Mutational analysis of a minibinder against an FDX-ACB domain

The target is the FDX-ACB domain of the phenylalanine--tRNA ligase beta subunit from Pseudomonas aeruginosa.

Target sequence: SRFPEVRRDLALLVDQDVPAQDILTQIRAAAGEWLTDLRLFDVYHGKGIDPHRKSLAVGLTWQHPSRTLNDDEVNSTTQNIVTSLEERFNATLR

Starting binder sequence: GRVERAKRDLIDVIDEIYLSKRFEKYEDDEVRANIYEDPELGSVVAEIKDEDGEVLYVISVGVRSGSVQVIDDEGINMFSSKEEAMEWLRSLR

Structure prediction before any mutation:
Amino acid sequence: SRFPEVRRDLALLVDQDVPAQDILTQIRAAAGEWLTDLRLFDVYHGKGIDPHRKSLAVGLTWQHPSRTLNDDEVNSTTQNIVTSLEERFNATLR
Amino acid sequence: GRVERAKRDLIDVIDEIYLSKRFEKYEDDEVRANIYEDPELGSVVAEIKDEDGEVLYVISVGVRSGSVQVIDDEGINMFSSKEEAMEWLRSLR
């Protein structure tokens, strides 16, 4: 596709013992069919967060094969993703 | 694909390093892992650094081979798979 990509970065606080892979799996399940890339690019532990938690920086890229995705539909999907992570893992959006 | 598998393996190794409490010495300090692809080496790589930018670990997973390299303060540790690397990390606890 040559239609524009839409990119969002999320910073998520999760308990240290929650595998980052479980977070990524849930994001894929909730991100819809137009997600083309999902990357964990930063894992942070230390100052400024609860010592029993970690921060995961995740990059999401969507692209539709035949039209431009608008911000409202991507924002709604992102909100659903975050809600599902909060409910399932007690995650917190930073 | 092979890149996606290598990324999944890398993420699992990073989690195991964190869970093994190998950072107990640095528990009050910032510890950050940055994850990237290295197409020249054919691998996906993570560097784990402290607050001062000192590299504590370098982990790489071969995209074609699935082999894992963990470089720490004692040297270079080579494994044929993520599973072997994970077993080794758990044994150091």

All structures and binding outcomes here are computed predictions, not measurements.

1. K7M+R8E+A33G probably brings a large loss in predicted affinity relative to the starting design. Beforehand, Lys7 in the binder's first helix lies near the like-charged target Arg39, and binder Arg8 rests against target Gln21. Ala33, in the binder's first strand, pairs its backbone with target Val43. The mutant has no reliably modelled pose. Glycine may loosen the paired strand, but its effect cannot be separated from the charge changes.

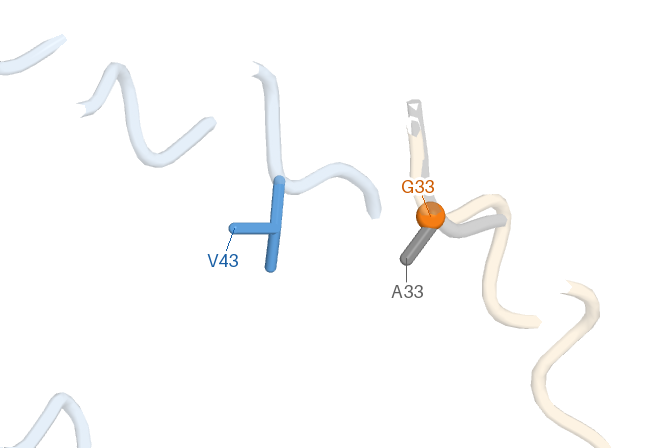
Binder mutation A33G beside target Val43, with the old side chain in gray, the new one in orange and the target in blue. Only one of the repeated predictions is pictured each time, with dashes for its possible hydrogen bonds; the text goes by what most predictions agree on, which may be fewer bonds.

2. Once I35V is made, the binder is predicted to grip the target about as tightly as the running best, still the starting design. Shortening this strand residue removes its packing against target Leu40 but keeps both the packing and the backbone hydrogen bond with target Phe41. Valine suits a strand and appears to preserve enough of the contact. The mutation is not carried forward.

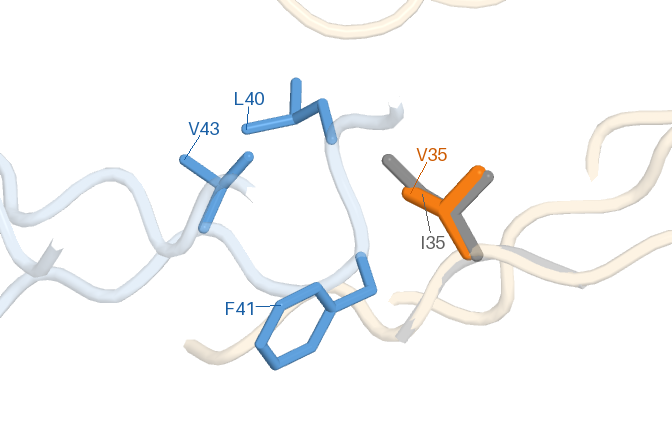
Binder mutation I35V with target Leu40, Phe41 and Val43.

3. The predicted affinity conferred by D12N+L19N+D29K trails that of the running best. Binder positions 12 (helix) and 29 (loop) only graze the target before and after, while helix residue 19 trades packing against target Gln16 for a hydrogen bond. Elsewhere, binder Glu30 shifts from target Tyr44 to Gly46 and Lys47, and binder Ile35 loses its hold on target Phe41. The reduced strand pairing may explain the decline.

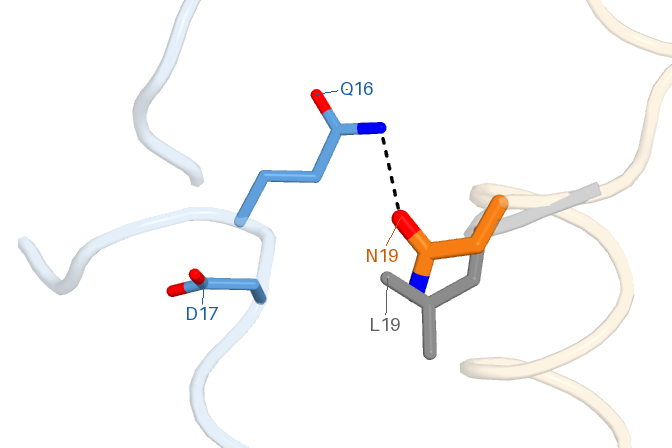
Binder mutation L19N with target Gln16 and Asp17.

4. For R8Q+D15F+R32Y, the computed consequence for complex formation is a large loss, with no dependable pose. Besides altering binder Arg8, the mutant removes two charges that form salt bridges: helix Asp15 with target Lys54, and strand Arg32 with target Asp42. Aromatic replacements can supply neither bridge, a plausible cause of the loss.

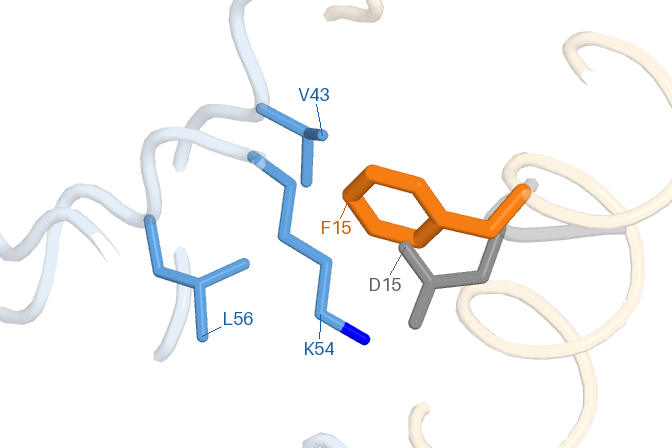
Binder mutation D15F with target Val43, Lys54 and Leu56, the previous binder superimposed on the new pose.

5. Predicted binding to the target under N34K is greatly improved. Asn34, in the binder's first strand, makes only marginal contact with target Phe41 and Asp42. Lys34 packs against Asp42 and forms a salt bridge with it, joining binder Arg32. The longer, positive side chain apparently suits this acidic spot on the target strand. This mutant becomes the running best.

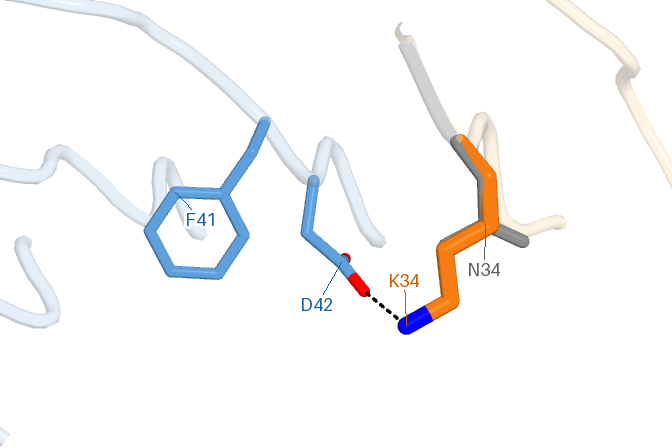
Binder mutation N34K with target Phe41 and Asp42.

6. With I11R+D15E+I35V in place, the binder is predicted to underperform the running best by a wide margin and cannot be placed with confidence. Helix residue Ile11 had packed against target Ala20 and Leu40, a nonpolar patch likely to disfavor arginine. Binder Asp15 had bonded to both the Ala20 backbone and Lys54 of the target, an arrangement the longer glutamate may not fit. Since I35V alone is tolerated in mutant 2, the helix mutations are the likelier causes.

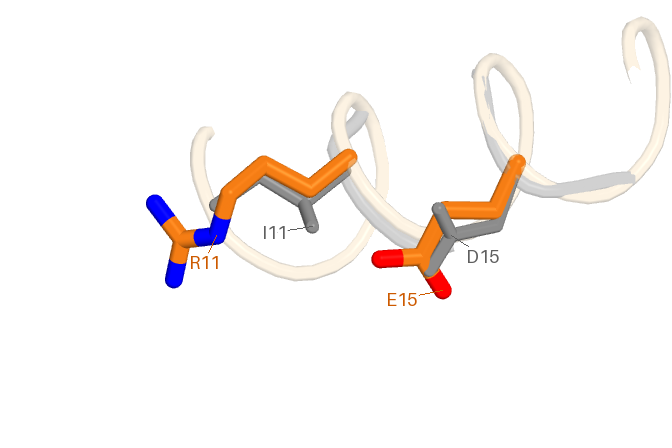
Binder mutations I11R+D15E, the previous binder superimposed on the new pose.

7. The reading on Y18R+R32H+A33Y is a probable large drop in predicted affinity. In the running best, the binder's helix residue Tyr18 lies against target Val43 and His45 and hydrogen-bonds to the Val43 backbone. The mutant replaces that ring with a charged chain, removes the arginine that pairs with target Asp42, and adds bulk at strand position 33. No trustworthy pose emerges to show which matters most.

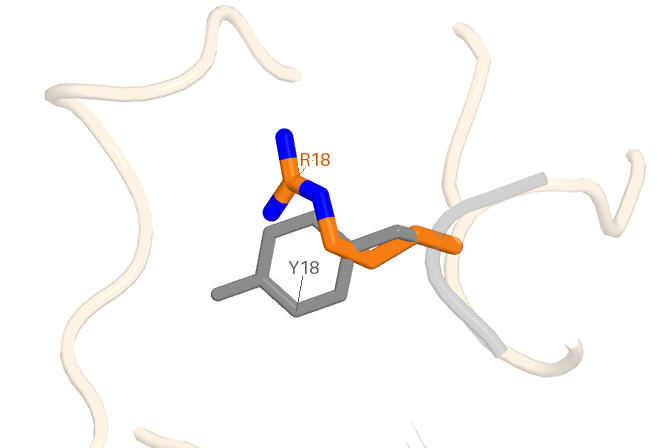
Binder mutation Y18R, the previous binder superimposed on the new pose.

8. Once D15I+E30N+V31Y is made, the binder is expected to grip far more loosely than the running best, and its position becomes uncertain. Binder loop residue Glu30 had contacted target Tyr44 and Lys47, and the adjacent strand residue Val31 had paired with the backbone of target His45. The mutations may disturb this end of the strand, and isoleucine cannot reproduce the polar bonds of binder Asp15.

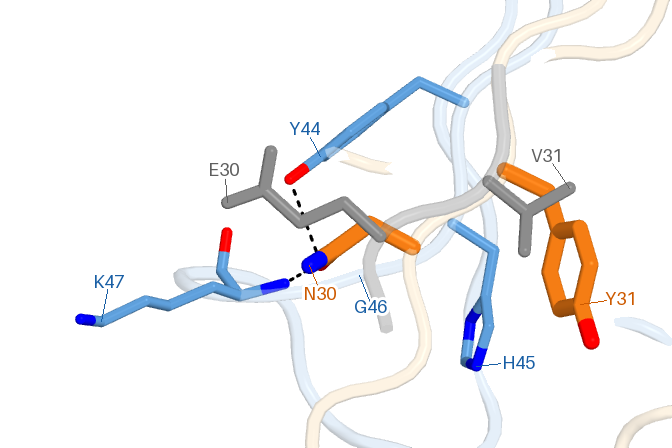
Binder mutations E30N+V31Y with target Tyr44, His45, Gly46 and Lys47.

9. The modelled affinity conferred by D15A+I35W+E51W falls far short of the running best, without a credible pose. The binder gives up the carboxylates that link Asp15 to target Lys54 and loop residue Glu51 to target Lys47. Tryptophan at binder position 35 may also be too large to sit against target Leu40 and Phe41.

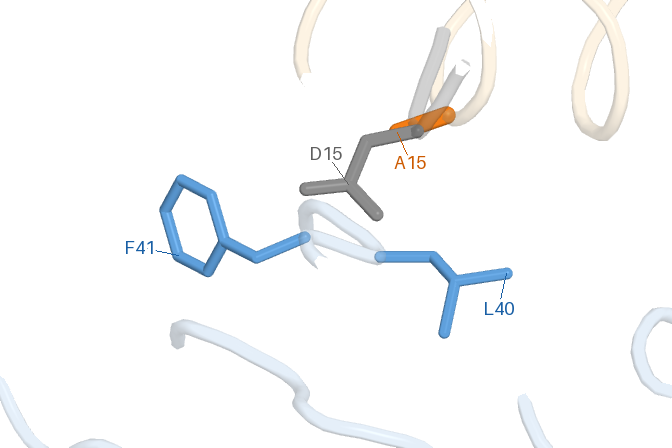
Binder mutation D15A with target Leu40 and Phe41, the previous binder superimposed on the new pose.

10. For Y18F+K34N+G62D, the predicted effect on complex formation is a gain. Binder Phe18 lacks the tyrosine's hydrogen bond to target Val43, but its ring packs against target Tyr44 as well as Val43 and His45. K34N surrenders the salt bridge to target Asp42, and position 62, in the binder's third strand, has no lasting target contact as either residue. Broader aromatic packing may outweigh the lost bonds, although Y18F is not tested alone. All three mutations pass into the new running best.

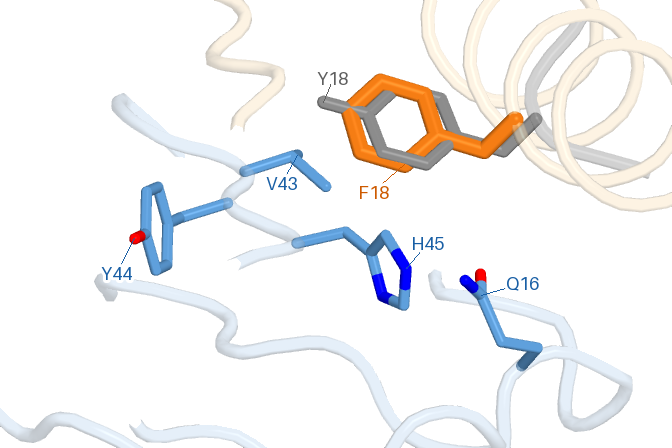
Binder mutation Y18F with target Gln16, Val43, Tyr44 and His45.

11. Computed binding under D15E+E30S+A33W is severely impaired, and the complex has no well-defined arrangement. Glutamate keeps the charge of binder Asp15 but changes its reach toward target Ala20 and Lys54. Serine offers less surface than binder Glu30 to target Tyr44, and tryptophan may crowd the strand pairing at target Val43. Any of these could contribute.

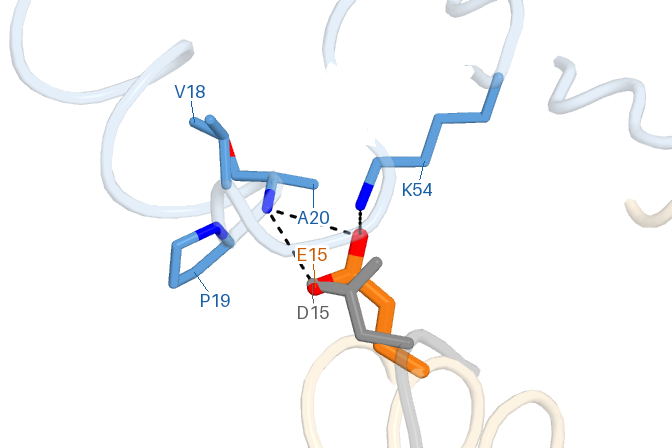
Binder mutation D15E with target Val18, Pro19, Ala20 and Lys54.

12. With R8K in place, the binder roughly matches the running best in predicted affinity. Either residue at this helix position packs against target Gln21 and makes a backbone hydrogen bond with it, so the two long, basic side chains appear interchangeable. The running best keeps Arg8.

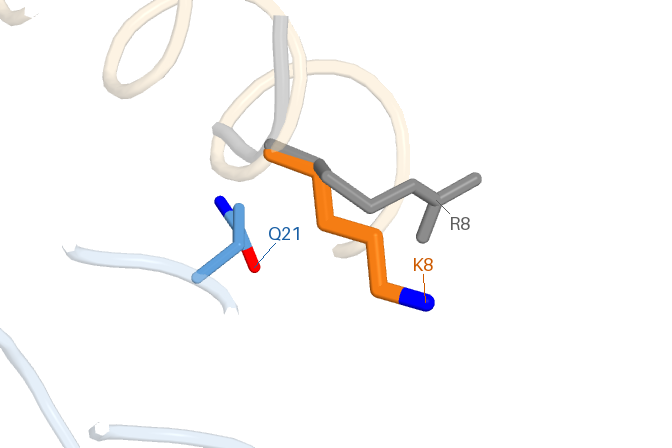
Binder mutation R8K with target Gln21.

13. R5E+E27P+N34K probably yields a slight gain in predicted affinity. Binder helix position 5 still makes no persistent target contact, and loop position 27 comes to brush target His45 as proline. Binder Lys34 restores the packing and salt bridge with target Asp42. That agrees with mutant 5, though the gain here is smaller and cannot be assigned to one mutation. This mutant becomes the running best.

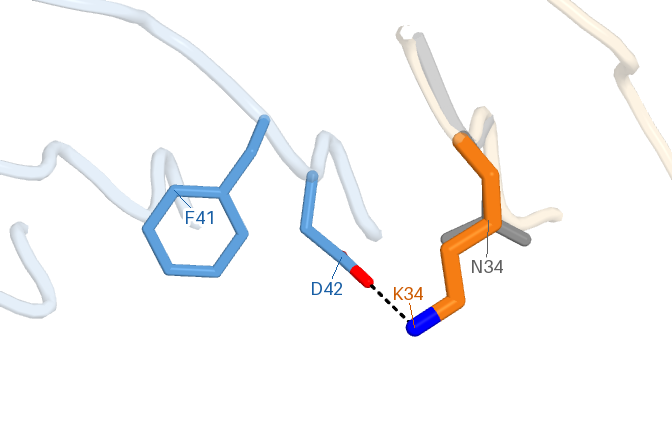
Binder mutation N34K beside target Phe41 and Asp42.

14. Once E30Y+K34H+I35Y is made, the binder is predicted to hold the target much more loosely than the running best does. Binder His34 loses the salt bridge to target Asp42. Binder Tyr35 still packs against target Leu40 and Phe41, but hydrogen-bonds to the Leu40 backbone instead of pairing with Phe41. Binder Tyr30 drops the contacts with target Tyr44, Gly46 and Lys47 and replaces binder Val31 as the backbone partner of target His45. These changes suggest a distorted strand pairing.

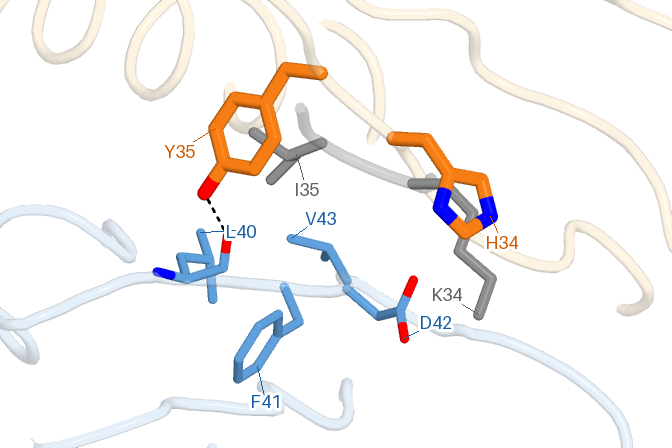
Binder mutations K34H+I35Y with target Leu40, Phe41, Asp42 and Val43.

15. The expected affinity conferred by F18L+R32M+I35V lies far below that of the running best. Binder Leu18 reaches target Val43 but no longer Tyr44 or His45, and binder Val35 again loses target Leu40. Binder Met32 keeps its packing but cannot form a salt bridge with target Asp42, which also loses packing from binder Lys34. Given mutant 2, the missing ring and charge are the likelier causes.

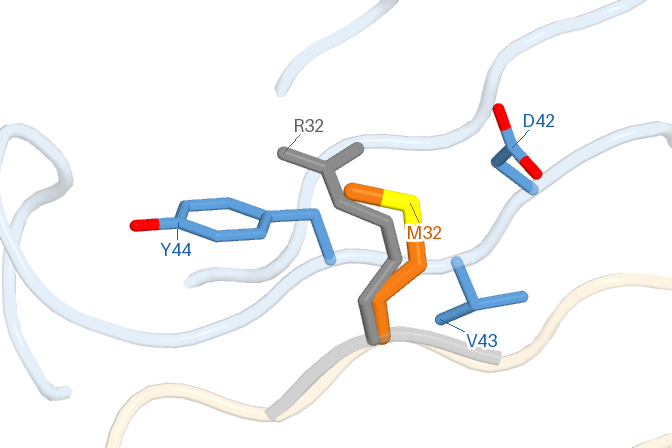
Binder mutation R32M with target Asp42, Val43 and Tyr44.

16. For E30Y+V31D+A33L, the modelled consequence for complex formation is a large loss, leaving no reliable pose. Binder Val31 and Ala33 had paired with target His45 and Val43, next to the loop contacts of binder Glu30. Backbone bonds still depend on side chains: aspartate is a poor strand former, and leucine may hinder close approach.

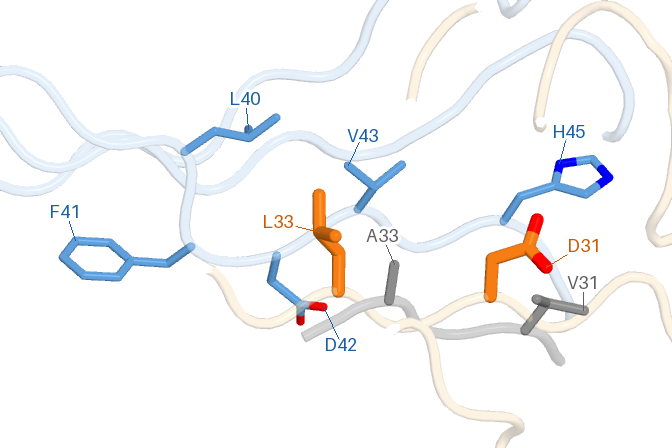
Binder mutations V31D+A33L with target Leu40 through Val43 and His45.

17. Predicted binding under F18I+E30N+A33M is strongly impaired. Binder Ile18 contacts target Gln16 instead of Val43, Tyr44 and His45. Binder Met33 keeps its backbone bond and adds packing against target Val43, while binder Asn30 moves its hydrogen bond from target Tyr44 to the Lys47 backbone. Binder Arg32 also stops packing against target Asp42. The new contacts apparently fail to compensate for those lost.

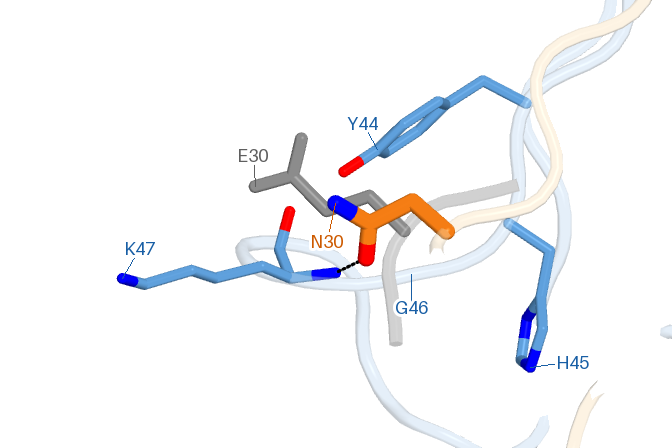
Binder mutation E30N with target Tyr44, His45, Gly46 and Lys47.

The best design overall is mutant 13, which carries R5E+Y18F+E27P+N34K+G62D relative to the starting design and is predicted to bind far better.

Final binder sequence: GRVEEAKRDLIDVIDEIFLSKRFEKYPDDEVRAKIYEDPELGSVVAEIKDEDGEVLYVISVDVRSGSVQVIDDEGINMFSSKEEAMEWLRSLR

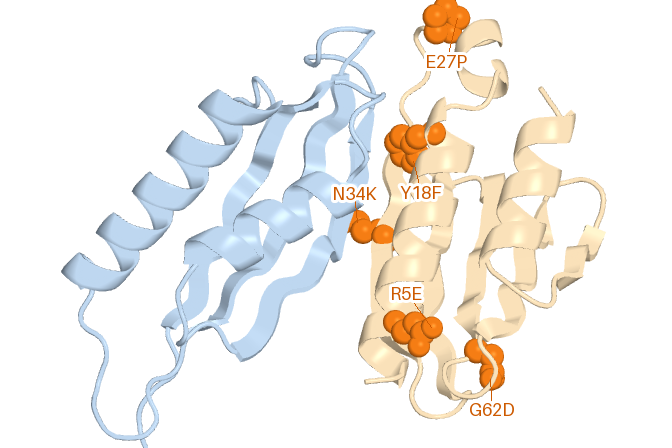
The final complex, with the target in pale blue, the binder in pale orange and side chains that differ from the start as orange spheres.

The predictions favor a binder that lays a strand alongside the target's, with binder Val31, Ala33 and Ile35 pairing with the backbones of target His45, Val43 and Phe41. Long, positive side chains at binder positions 32 and 34 engage target Asp42, and lysine at 34 is the only gain shown by a single mutation. Binder position 33 appears to suit alanine, and position 35 accepts isoleucine or valine. Just before the strand, binder Glu30 contacts target Tyr44, Gly46 and Lys47.

On the binder helix, the predictions favor a nonpolar Ile11 against target Ala20 and Leu40, a short acidic Asp15 for target Lys54 and the Ala20 backbone, and an aromatic Phe18 across target Val43, Tyr44 and His45. Binder position 8 takes arginine or lysine.

The predictions disfavor binders that replace Asp15, Arg32 or Ala33, lose the ring at 18, put a charge at 11 or 31, or add a bulky aromatic residue to the paired strand. Each of these cautions rests on mutants with several mutations, so the individual costs remain inferred.